This site asked a binder to solve two problems at once. One side of it was a strand, Phe136 to Glu140, that put greasy and charged side chains next to each other and left its backbone open to pairing. The other was a helical and loop surface where small residues (Ala160, Ala161, Ser164) lay among His158, Glu157 and several arginines. A binder therefore needed oily surface in some places and well-matched charge in others.

The target was an NAD(P)H-dependent oxidoreductase from Pseudomonadota, possibly one domain of it. Every statement about binding here comes from computed structure predictions, not from laboratory measurement.

Target sequence: MEILAISGSARLASTNTALLRSVATHSPPDIHVSLFDGLAGLPVFSPDLEVEPLPQAVADFVARIRDCDGIILSCPEYVRAIPGGLKNAIDWLVSRDEIVQKPIALMHASHRGDDMLMQLRLVLTTVSTRFADQIFLRFELMKKSPDEIAFLLSRSEHKAAIESYLHRFEEFCRDERMAARQKSTQSPFFS

The binder was a 65-residue miniprotein. In the starting model, its first strand paired with the target strand through Thr29, Glu31 and Ile33, while Ile13 and Tyr17 on its first helix met the target's helical surface.

Starting binder: MIFELSDEYSQRIVELYLENLEENDLPFTVEWINSDGNRVTIRAEEGEIEITTETDDGTVYIYRR

In silico complex, binder last:
Amino acid sequence: MEILAISGSARLASTNTALLRSVATHSPPDIHVSLFDGLAGLPVFSPDLEVEPLPQAVADFVARIRDCDGIILSCPEYVRAIPGGLKNAIDWLVSRDEIVQKPIALMHASHRGDDMLMQLRLVLTTVSTRFADQIFLRFELMKKSPDEIAFLLSRSEHKAAIESYLHRFEEFCRDERMAARQKSTQSPFFS
Amino acid sequence: MIFELSDEYSQRIVELYLENLEENDLPFTVEWINSDGNRVTIRAEEGEIEITTETDDGTVYIYRR
Repeated sequence: MEILAISGSARLASTNTALLRSVATHSPPDIHVSLFDGLAGLPVFSPDLEVEPLPQAVADFVARIRDCDGIILSCPEYVRAIPGGLKNAIDWLVSRDEIVQKPIALMHASHRGDDMLMQLRLVLTTVSTRFADQIFLRFELMKKSPDEIAFLLSRSEHKAAIESYLHRFEEFCRDERMAARQKSTQSPFFS
Repeated sequence: MIFELSDEYSQRIVELYLENLEENDLPFTVEWINSDGNRVTIRAEEGEIEITTETDDGTVYIYRR
């Protein structure tokens, strides 16, 4: 199973990126987690640019979305909202088929960010019929360096929580009942 | 198990945290949503652990040790 992990932060020392790196390191052998860290490379979304050929960074991003079995997102809260880079990436996907039935779940690396999480959940429910709101894992990792986070999350009980999250998400990704139910309500057009 | 969870995975994870409390890097907080849709939170500090379960209707169950 191929899971794409997307960090909504462009910072090198991001707590969200460090969390997702630990998830990739501790994933079960049958669940391959790979990080996408190219959000800063995406051009600002414009409908005028939605013509072939797409900008290369966008085409590469879309290909990663198409080819994965599911997406895990983790991002910080900027000004009570979704970081602009992540929202821009989502804007590039909104008119495309690749995201519509793609399983998506959230993680979070802070005790703050409930306003952002509420907005992100609304956005994800809008763009995907397979957003798994019931699959969620949060650690309070603020003020920790990437090395401290890697060390903390290497402990057996934290790894077990990550593994449990990944197994629940894998089951969600494979659940044909969820796919069949949402397929029957999907419209090819929305305003 | 000293606290009512109907979800066997959440109960097992809580038991692992309780069994390893003295060996953890403290403090920490972890939170997930169990299979019943309830929000489970573990807050651990030196000499203390608090486990909460919040249901959809806002009822909160608390265990402290």

Trial 1: E22A and T53V

The starting design served as the reference. Glu22, on the binder's first helix, and Thr53, on its third strand, both lacked a steady contact with the target. Introducing the two swaps gave no shift in predicted binding, and the reference stayed as it was. Ala22 still touched nothing, while Val53 packed against the target's Pro188 and Phe189. Binder residues Phe3 and Leu5 also reached Phe189, and Ser6 paired with Pro188 through backbone hydrogen bonds. Valine's nonpolar side chain probably suited that oily patch, but the added contacts brought no predicted gain.

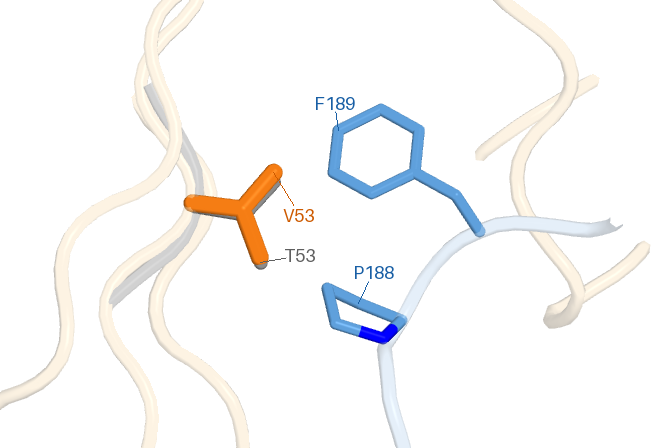
Close-up of T53V, with the old side chain in gray, the new one in orange and target residues Pro188 and Phe189 in blue; the old binder is laid onto the new pose. Dashes in these pictures mark polar contacts in a single prediction; some don't hold up in repeat predictions, and the text doesn't count them.

Trial 2: N24L and T29S

Asn24, in the loop after the first helix, made no steady contact. Thr29, at the start of the first strand, paired with the target's Glu140 through the backbone, and also packed on it and made a further hydrogen bond. In the double variant, predicted recognition of the target was intact, and the reference did not change. Leu24 now packed on Arg155 and Glu157, and the binder's Asn20 hydrogen-bonded to Glu157. Ser29 kept only the backbone pairing. Serine is smaller than threonine, which may explain the lost packing.

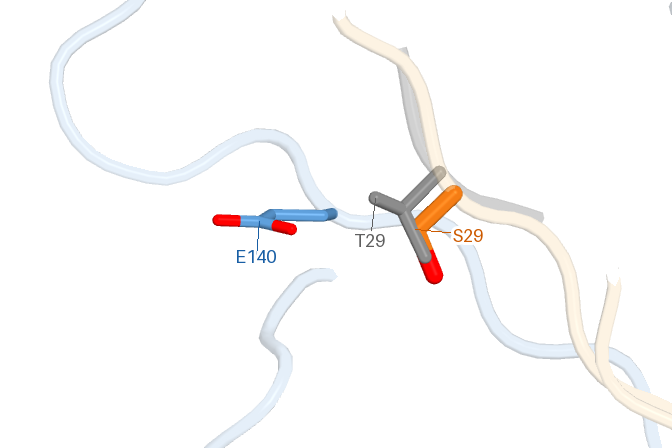
Close-up of T29S beside the target's Glu140.

Trial 3: N24Q and E31A

Asn24 again started without a steady contact. Glu31, in the middle of the first strand, did a great deal: it paired with the target's Arg138 through the backbone, packed on it and formed a salt bridge with it. With both swaps introduced, the computed verdict for binding was a large impairment, and neither was kept. The model no longer settled on a trustworthy placement, so no new contacts could be read. Alanine has no charge to offer Arg138, a plausible cause, though N24Q was never separated from it.

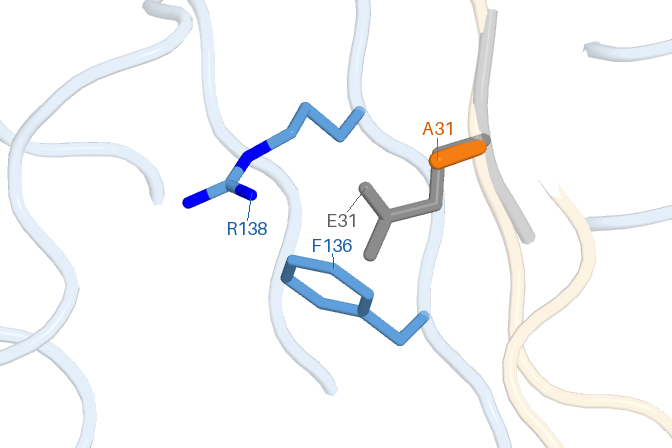
Close-up of E31A, with the target's Phe136 and Arg138.

Trial 4: I2L and Y17L

Ile2, near the binder's start, had no steady contact. Tyr17, on the first helix, packed on the target's Glu157 and His158 and hydrogen-bonded to His158. Introducing the pair produced a large decline in predicted binding, and the reference held. The variant had no reliable docked position to examine. Leucine is greasy but lacks tyrosine's hydroxyl and aromatic ring, so it could not replace the hydrogen bond to His158. That probably mattered, although I2L came along with it and its share is unknown.

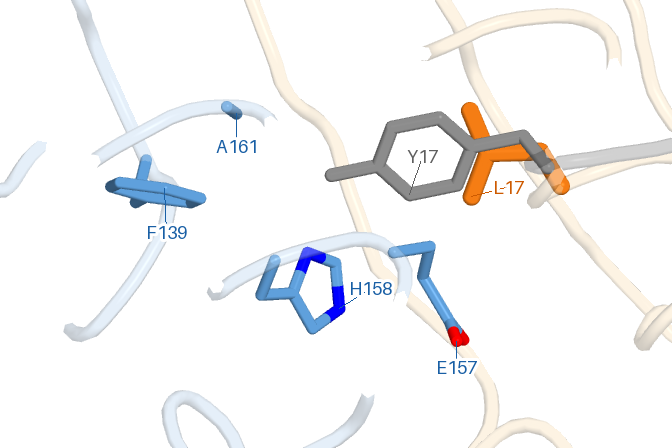
Close-up of Y17L, with the target's Phe139, Glu157, His158 and Ala161.

Trial 5: N24I and W32Y

Asn24 was still without a steady partner, and Trp32, on the first strand, packed on the target's Leu137. In this variant, recognition of the target was predicted to be intact, and the reference was unchanged. Ile24 only grazed Arg155 and Glu157, while Tyr32 kept the contact with Leu137. On the first helix, Tyr9 gained packing on Ala160 and Ala161 and a side-chain hydrogen bond to the backbone of Glu157, as Ile13 lost its contacts with Ala160, Ala161 and Ser164. One set of helix contacts seems to have stood in for another.

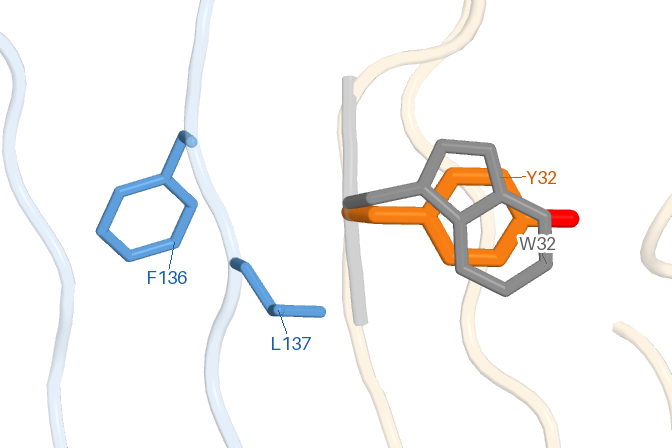
Close-up of W32Y, with the target's Phe136 and Leu137.

Trial 6: S35R

Ser35, in the loop just after the first strand, made only slight contact with the target's Arg168. With S35R introduced, the predicted verdict for binding was improvement, and the variant became the new reference. Arg35 formed a salt bridge with the target's Glu171 and packed along Arg168, despite the two like charges lying close together. Elsewhere, the binder's Asp25 came to pack on Leu152. The likely reason for the gain is that a long, positive side chain could reach and pair with the negative Glu171, which serine could not do.

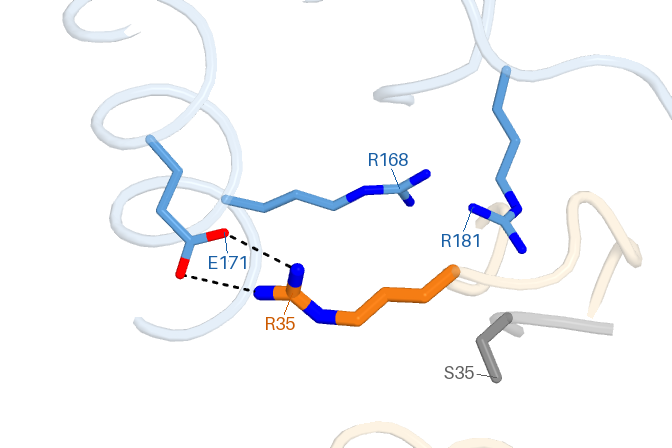
Close-up of S35R, with the target's Arg168, Glu171 and Arg181.

Trial 7: T29S

This swap returned alone, now on the reference carrying Arg35. Thr29 still paired with Glu140 through the backbone, packed on it and made an additional hydrogen bond. Introducing T29S gave no shift in predicted binding, so threonine stayed. Ser29 kept the backbone pairing and the packing but lost the additional hydrogen bond. The binder's Leu16 gained packing on Glu157, and its Glu22 a salt bridge with Arg155. Serine is also small and polar, which probably made it an adequate substitute.

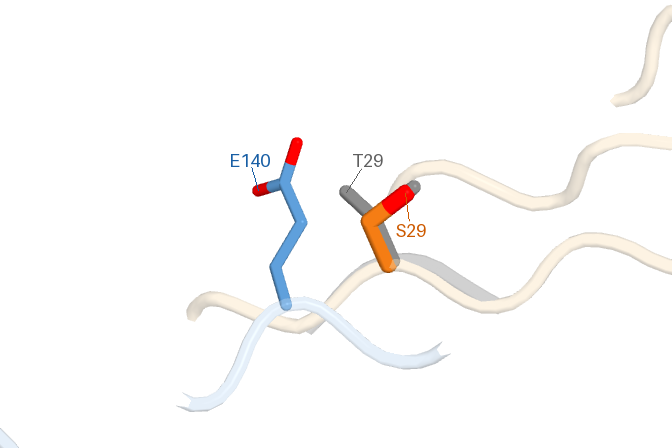
Close-up of T29S beside the target's Glu140, in the design carrying Arg35.

Trial 8: N24L

Here the loop swap was tested by itself. Asn24 had no steady contact in the reference. In the N24L variant, predicted recognition was intact, and the reference kept its asparagine. Leu24 packed on the target's Glu157, and the binder's Asn20 hydrogen-bonded to the same residue, but Asp25 lost its packing on Leu152. The gains and the loss may have offset each other. On this reference, filling the empty position with an oily side chain was tolerated but not rewarded.

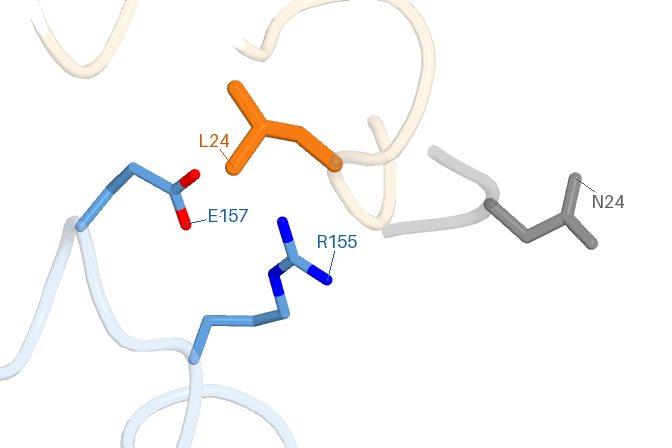
Close-up of N24L, with the target's Arg155 and Glu157; the old binder is laid onto the new pose.

Trial 9: V30R and T55N

Val30, on the first strand, packed on the target's Phe139. Thr55, on the third strand, had no steady contact. With both swaps introduced, the modelled verdict for binding was a large impairment, and the reference stood. No dependable pose emerged, so the fate of the Phe139 contact could not be followed. Arginine is long and charged where valine was compact and nonpolar, a poor chemical match for Phe139. That is the likelier source of trouble, but T55N was not tested apart from it.

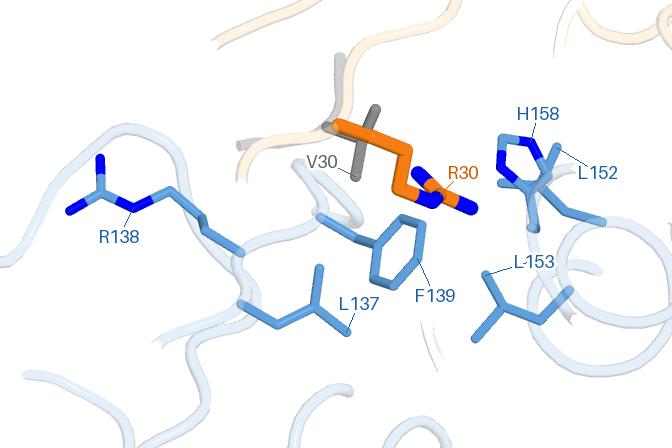
Close-up of V30R, laid onto the earlier design's pose, with the target's Leu137, Arg138, Phe139, Leu152, Leu153 and His158.

Trial 10: D25Y and D36G

Asp25, in the loop after the first helix, packed on the target's Leu152. Asp36, in the loop after the first strand, made no steady contact. Introducing the two together gave a large decline in predicted binding, and the reference was retained. The model again offered no position that could be trusted. Tyrosine is far bulkier than aspartate and may not have fitted in that loop. Glycine can also loosen a loop, so the cause remained open between the two.

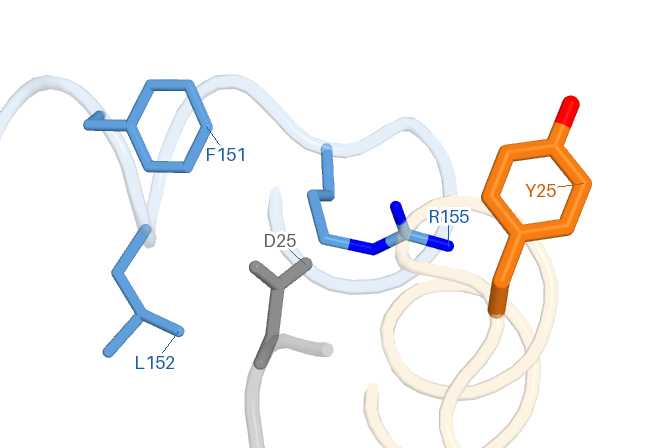
Close-up of D25Y, laid onto the earlier design's pose, with the target's Phe151, Leu152 and Arg155.

Trial 11: E4P and R35K

Glu4, near the binder's start, touched nothing steadily. Arg35 packed on Arg168 and held its salt bridge with Glu171. In this variant, recognition of the target was predicted to be poorer, and both original residues were kept. Pro4 remained without contacts, and Lys35 had no steady partner either. The backbone pairing of the binder's Ile33 with Phe136 was lost as well. Lysine carries the same positive charge as arginine, so charge alone evidently did not secure the contact with Glu171. E4P may have contributed to the decline.

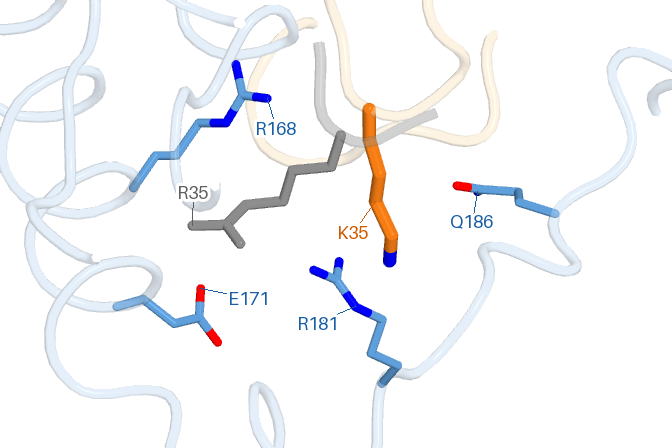
Close-up of R35K, with the target's Arg168, Glu171, Arg181 and Gln186.

Trial 12: W32F

Trp32 packed on the target's Leu137. When W32F was introduced alone, the computed verdict for binding was a large impairment, and tryptophan stayed. Phe32 still packed on Leu137, but the whole pose shifted: the binder's Tyr9 now packed on Ser164, and its Asp25 came close to the like-charged Glu157. These contacts do not explain so large a drop. Phenylalanine is aromatic too, and tyrosine had been tolerated here alongside N24I before Arg35 was present, so a simple rule about aromatic rings would not fit.

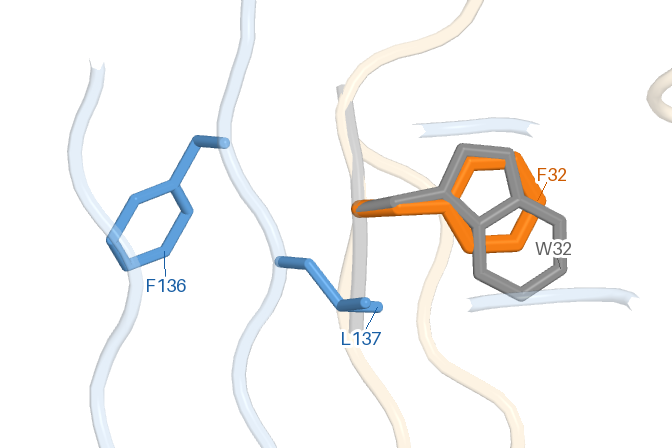
Close-up of W32F, with the target's Phe136 and Leu137.

Trial 13: N24L and N34D

Asn24 had no steady contact. Asn34, at the end of the first strand, made a backbone hydrogen bond to the target's Arg168. Introducing both swaps gave an improvement in predicted binding, and the double variant became the new reference. Leu24 packed on Glu157, which also gained hydrogen bonds from the binder's Asn20 and, through its backbone, from Tyr17. Asp34 kept the backbone bond to Arg168, while Asp25 lost Leu152. N24L had been neutral alone, so N34D may have helped, perhaps by placing negative charge near Arg168, but it was never tested by itself.

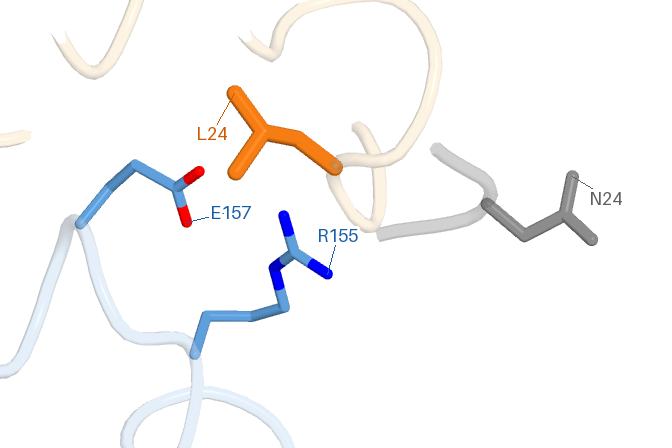
Close-up of N24L in the variant that also carried N34D, with the target's Arg155 and Glu157; the old binder is laid onto the new pose.

Trial 14: Y9D and L24I

Tyr9, on the first helix, only brushed the target's Ser164, while Leu24 packed on Glu157. In the variant with both swaps, predicted recognition was better, and it became the new reference. Asp9 still only brushed Ser164. Ile24 packed on both Arg155 and Glu157, and the binder's Glu23 gained a salt bridge with Arg155. Glu31 lost its packing on Arg138. The new pairing of opposite charges at Arg155 is a reasonable explanation, but the two swaps were not tested separately.

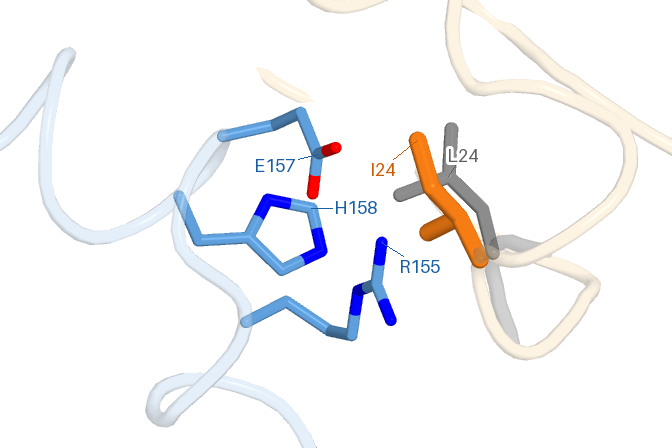
Close-up of L24I, with the target's Arg155, Glu157 and His158.

Trial 15: F28V

Phe28, which opens the first strand, packed on the target's His158. With F28V introduced, the predicted verdict for binding was no change, and phenylalanine stayed. Val28 also packed on His158. Around it, Asn20 gained a hydrogen bond to Ser156 and Trp32 packed on Leu137, while Tyr17 lost its bond to the backbone of Glu157, Thr29 lost its additional bond to Glu140, and Ile33 lost its backbone pairing with Phe136. Valine is smaller but still nonpolar, which may be why the His158 contact survived.

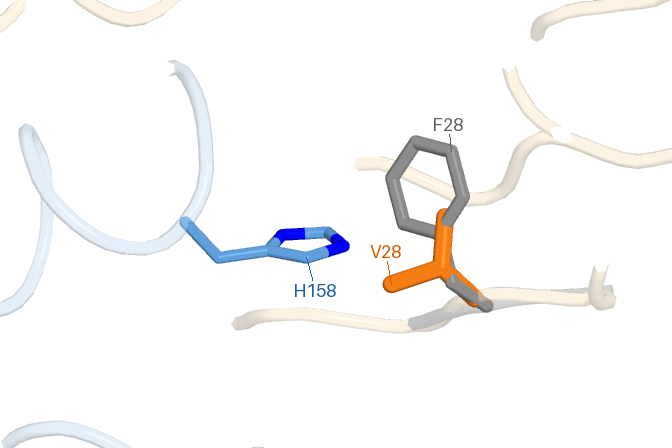
Close-up of F28V beside the target's His158.

Trial 16: E22Q and D25P

Glu22 had no steady contact, and Asp25 made only faint contact with the target's Phe151 and Leu152. Introducing the pair gave no shift in predicted binding, and the reference was unchanged. Gln22 still touched nothing. Pro25 packed on Leu152 and Arg155, and Glu31 regained its packing on Arg138. Proline's compact, nonpolar side chain probably suited Leu152, yet the firmer contact earned no predicted advantage.

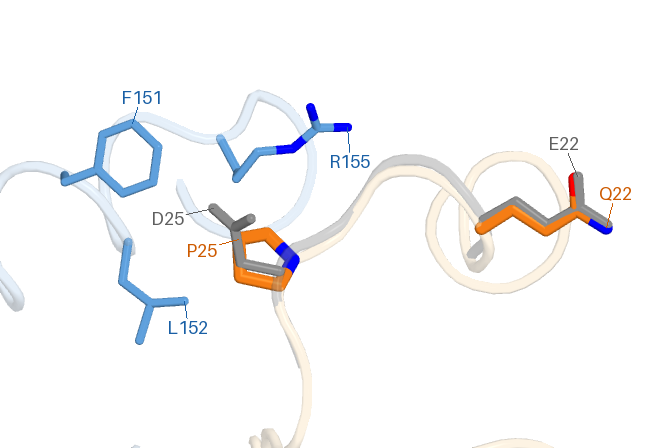
Close-up of D25P and E22Q, with the target's Phe151, Leu152 and Arg155.

Trial 17: F28N

Phe28 still packed on His158 in the reference. In the F28N variant, recognition of the target was predicted to be far poorer, and phenylalanine was kept. No credible pose remained from which to read contacts. Asparagine is polar, whereas both phenylalanine and valine are nonpolar, so the likely inference is that this position needed an oily side chain more than it needed a ring.

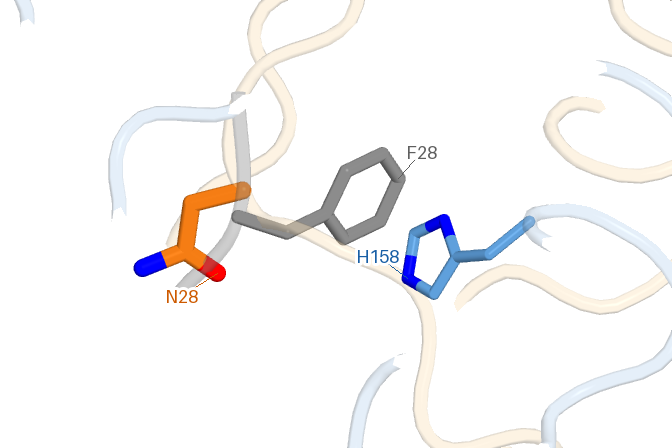
Close-up of F28N, laid onto the earlier design's pose, beside the target's His158.

The best design overall

The variant from trial 14 remained the best. It carried Y9D, N24I, N34D and S35R, and was predicted to bind far better than the starting design.

Final binder: MIFELSDEDSQRIVELYLENLEEIDLPFTVEWIDRDGNRVTIRAEEGEIEITTETDDGTVYIYRR

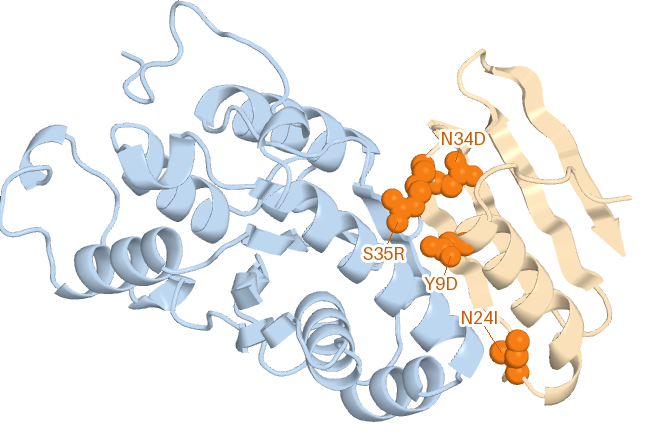
The whole final complex, with the target in pale blue, the binder in pale orange and the side chains that differ from the start shown as orange spheres.

What this target wants from a binder

The predictions favored a first strand that paired with Phe136, Arg138 and Glu140. Within it, position 28 wanted a nonpolar side chain: valine matched phenylalanine, while asparagine failed badly. Position 29 accepted threonine or serine. Glutamate at 31 suited Arg138, and valine at 30 suited Phe139; the losses seen on replacing them came in double swaps, so those two lessons are less certain. Position 32 was best left as tryptophan, since phenylalanine was costly for reasons the contacts did not reveal.

Just beyond the strand, arginine at 35 was the clearest single gain, pairing with Glu171. Lysine looked like a poor substitute, though it was tested only with E4P. Aspartate at 34 appeared in a winning pair and remains a promising but unisolated choice.

On the helical side, the predictions favored keeping Tyr17 against Glu157 and His158, with the caution that its replacement was also tested in a pair. Ile13 rested on Ala160 and Ala161, and Glu23 answered Arg155. Position 24 tolerated leucine or isoleucine, which reached Glu157 and sometimes Arg155, but their benefit appeared only in company with other swaps. At position 25, proline was tolerated beside E22Q, while tyrosine beside D36G was not.

What to avoid, on these predictions, is a polar side chain at 28 and, more tentatively, a charged one at 30, the loss of negative charge at 31, or a bulky ring at 25. New contacts alone were a weak guide: several variants gained them with no predicted improvement.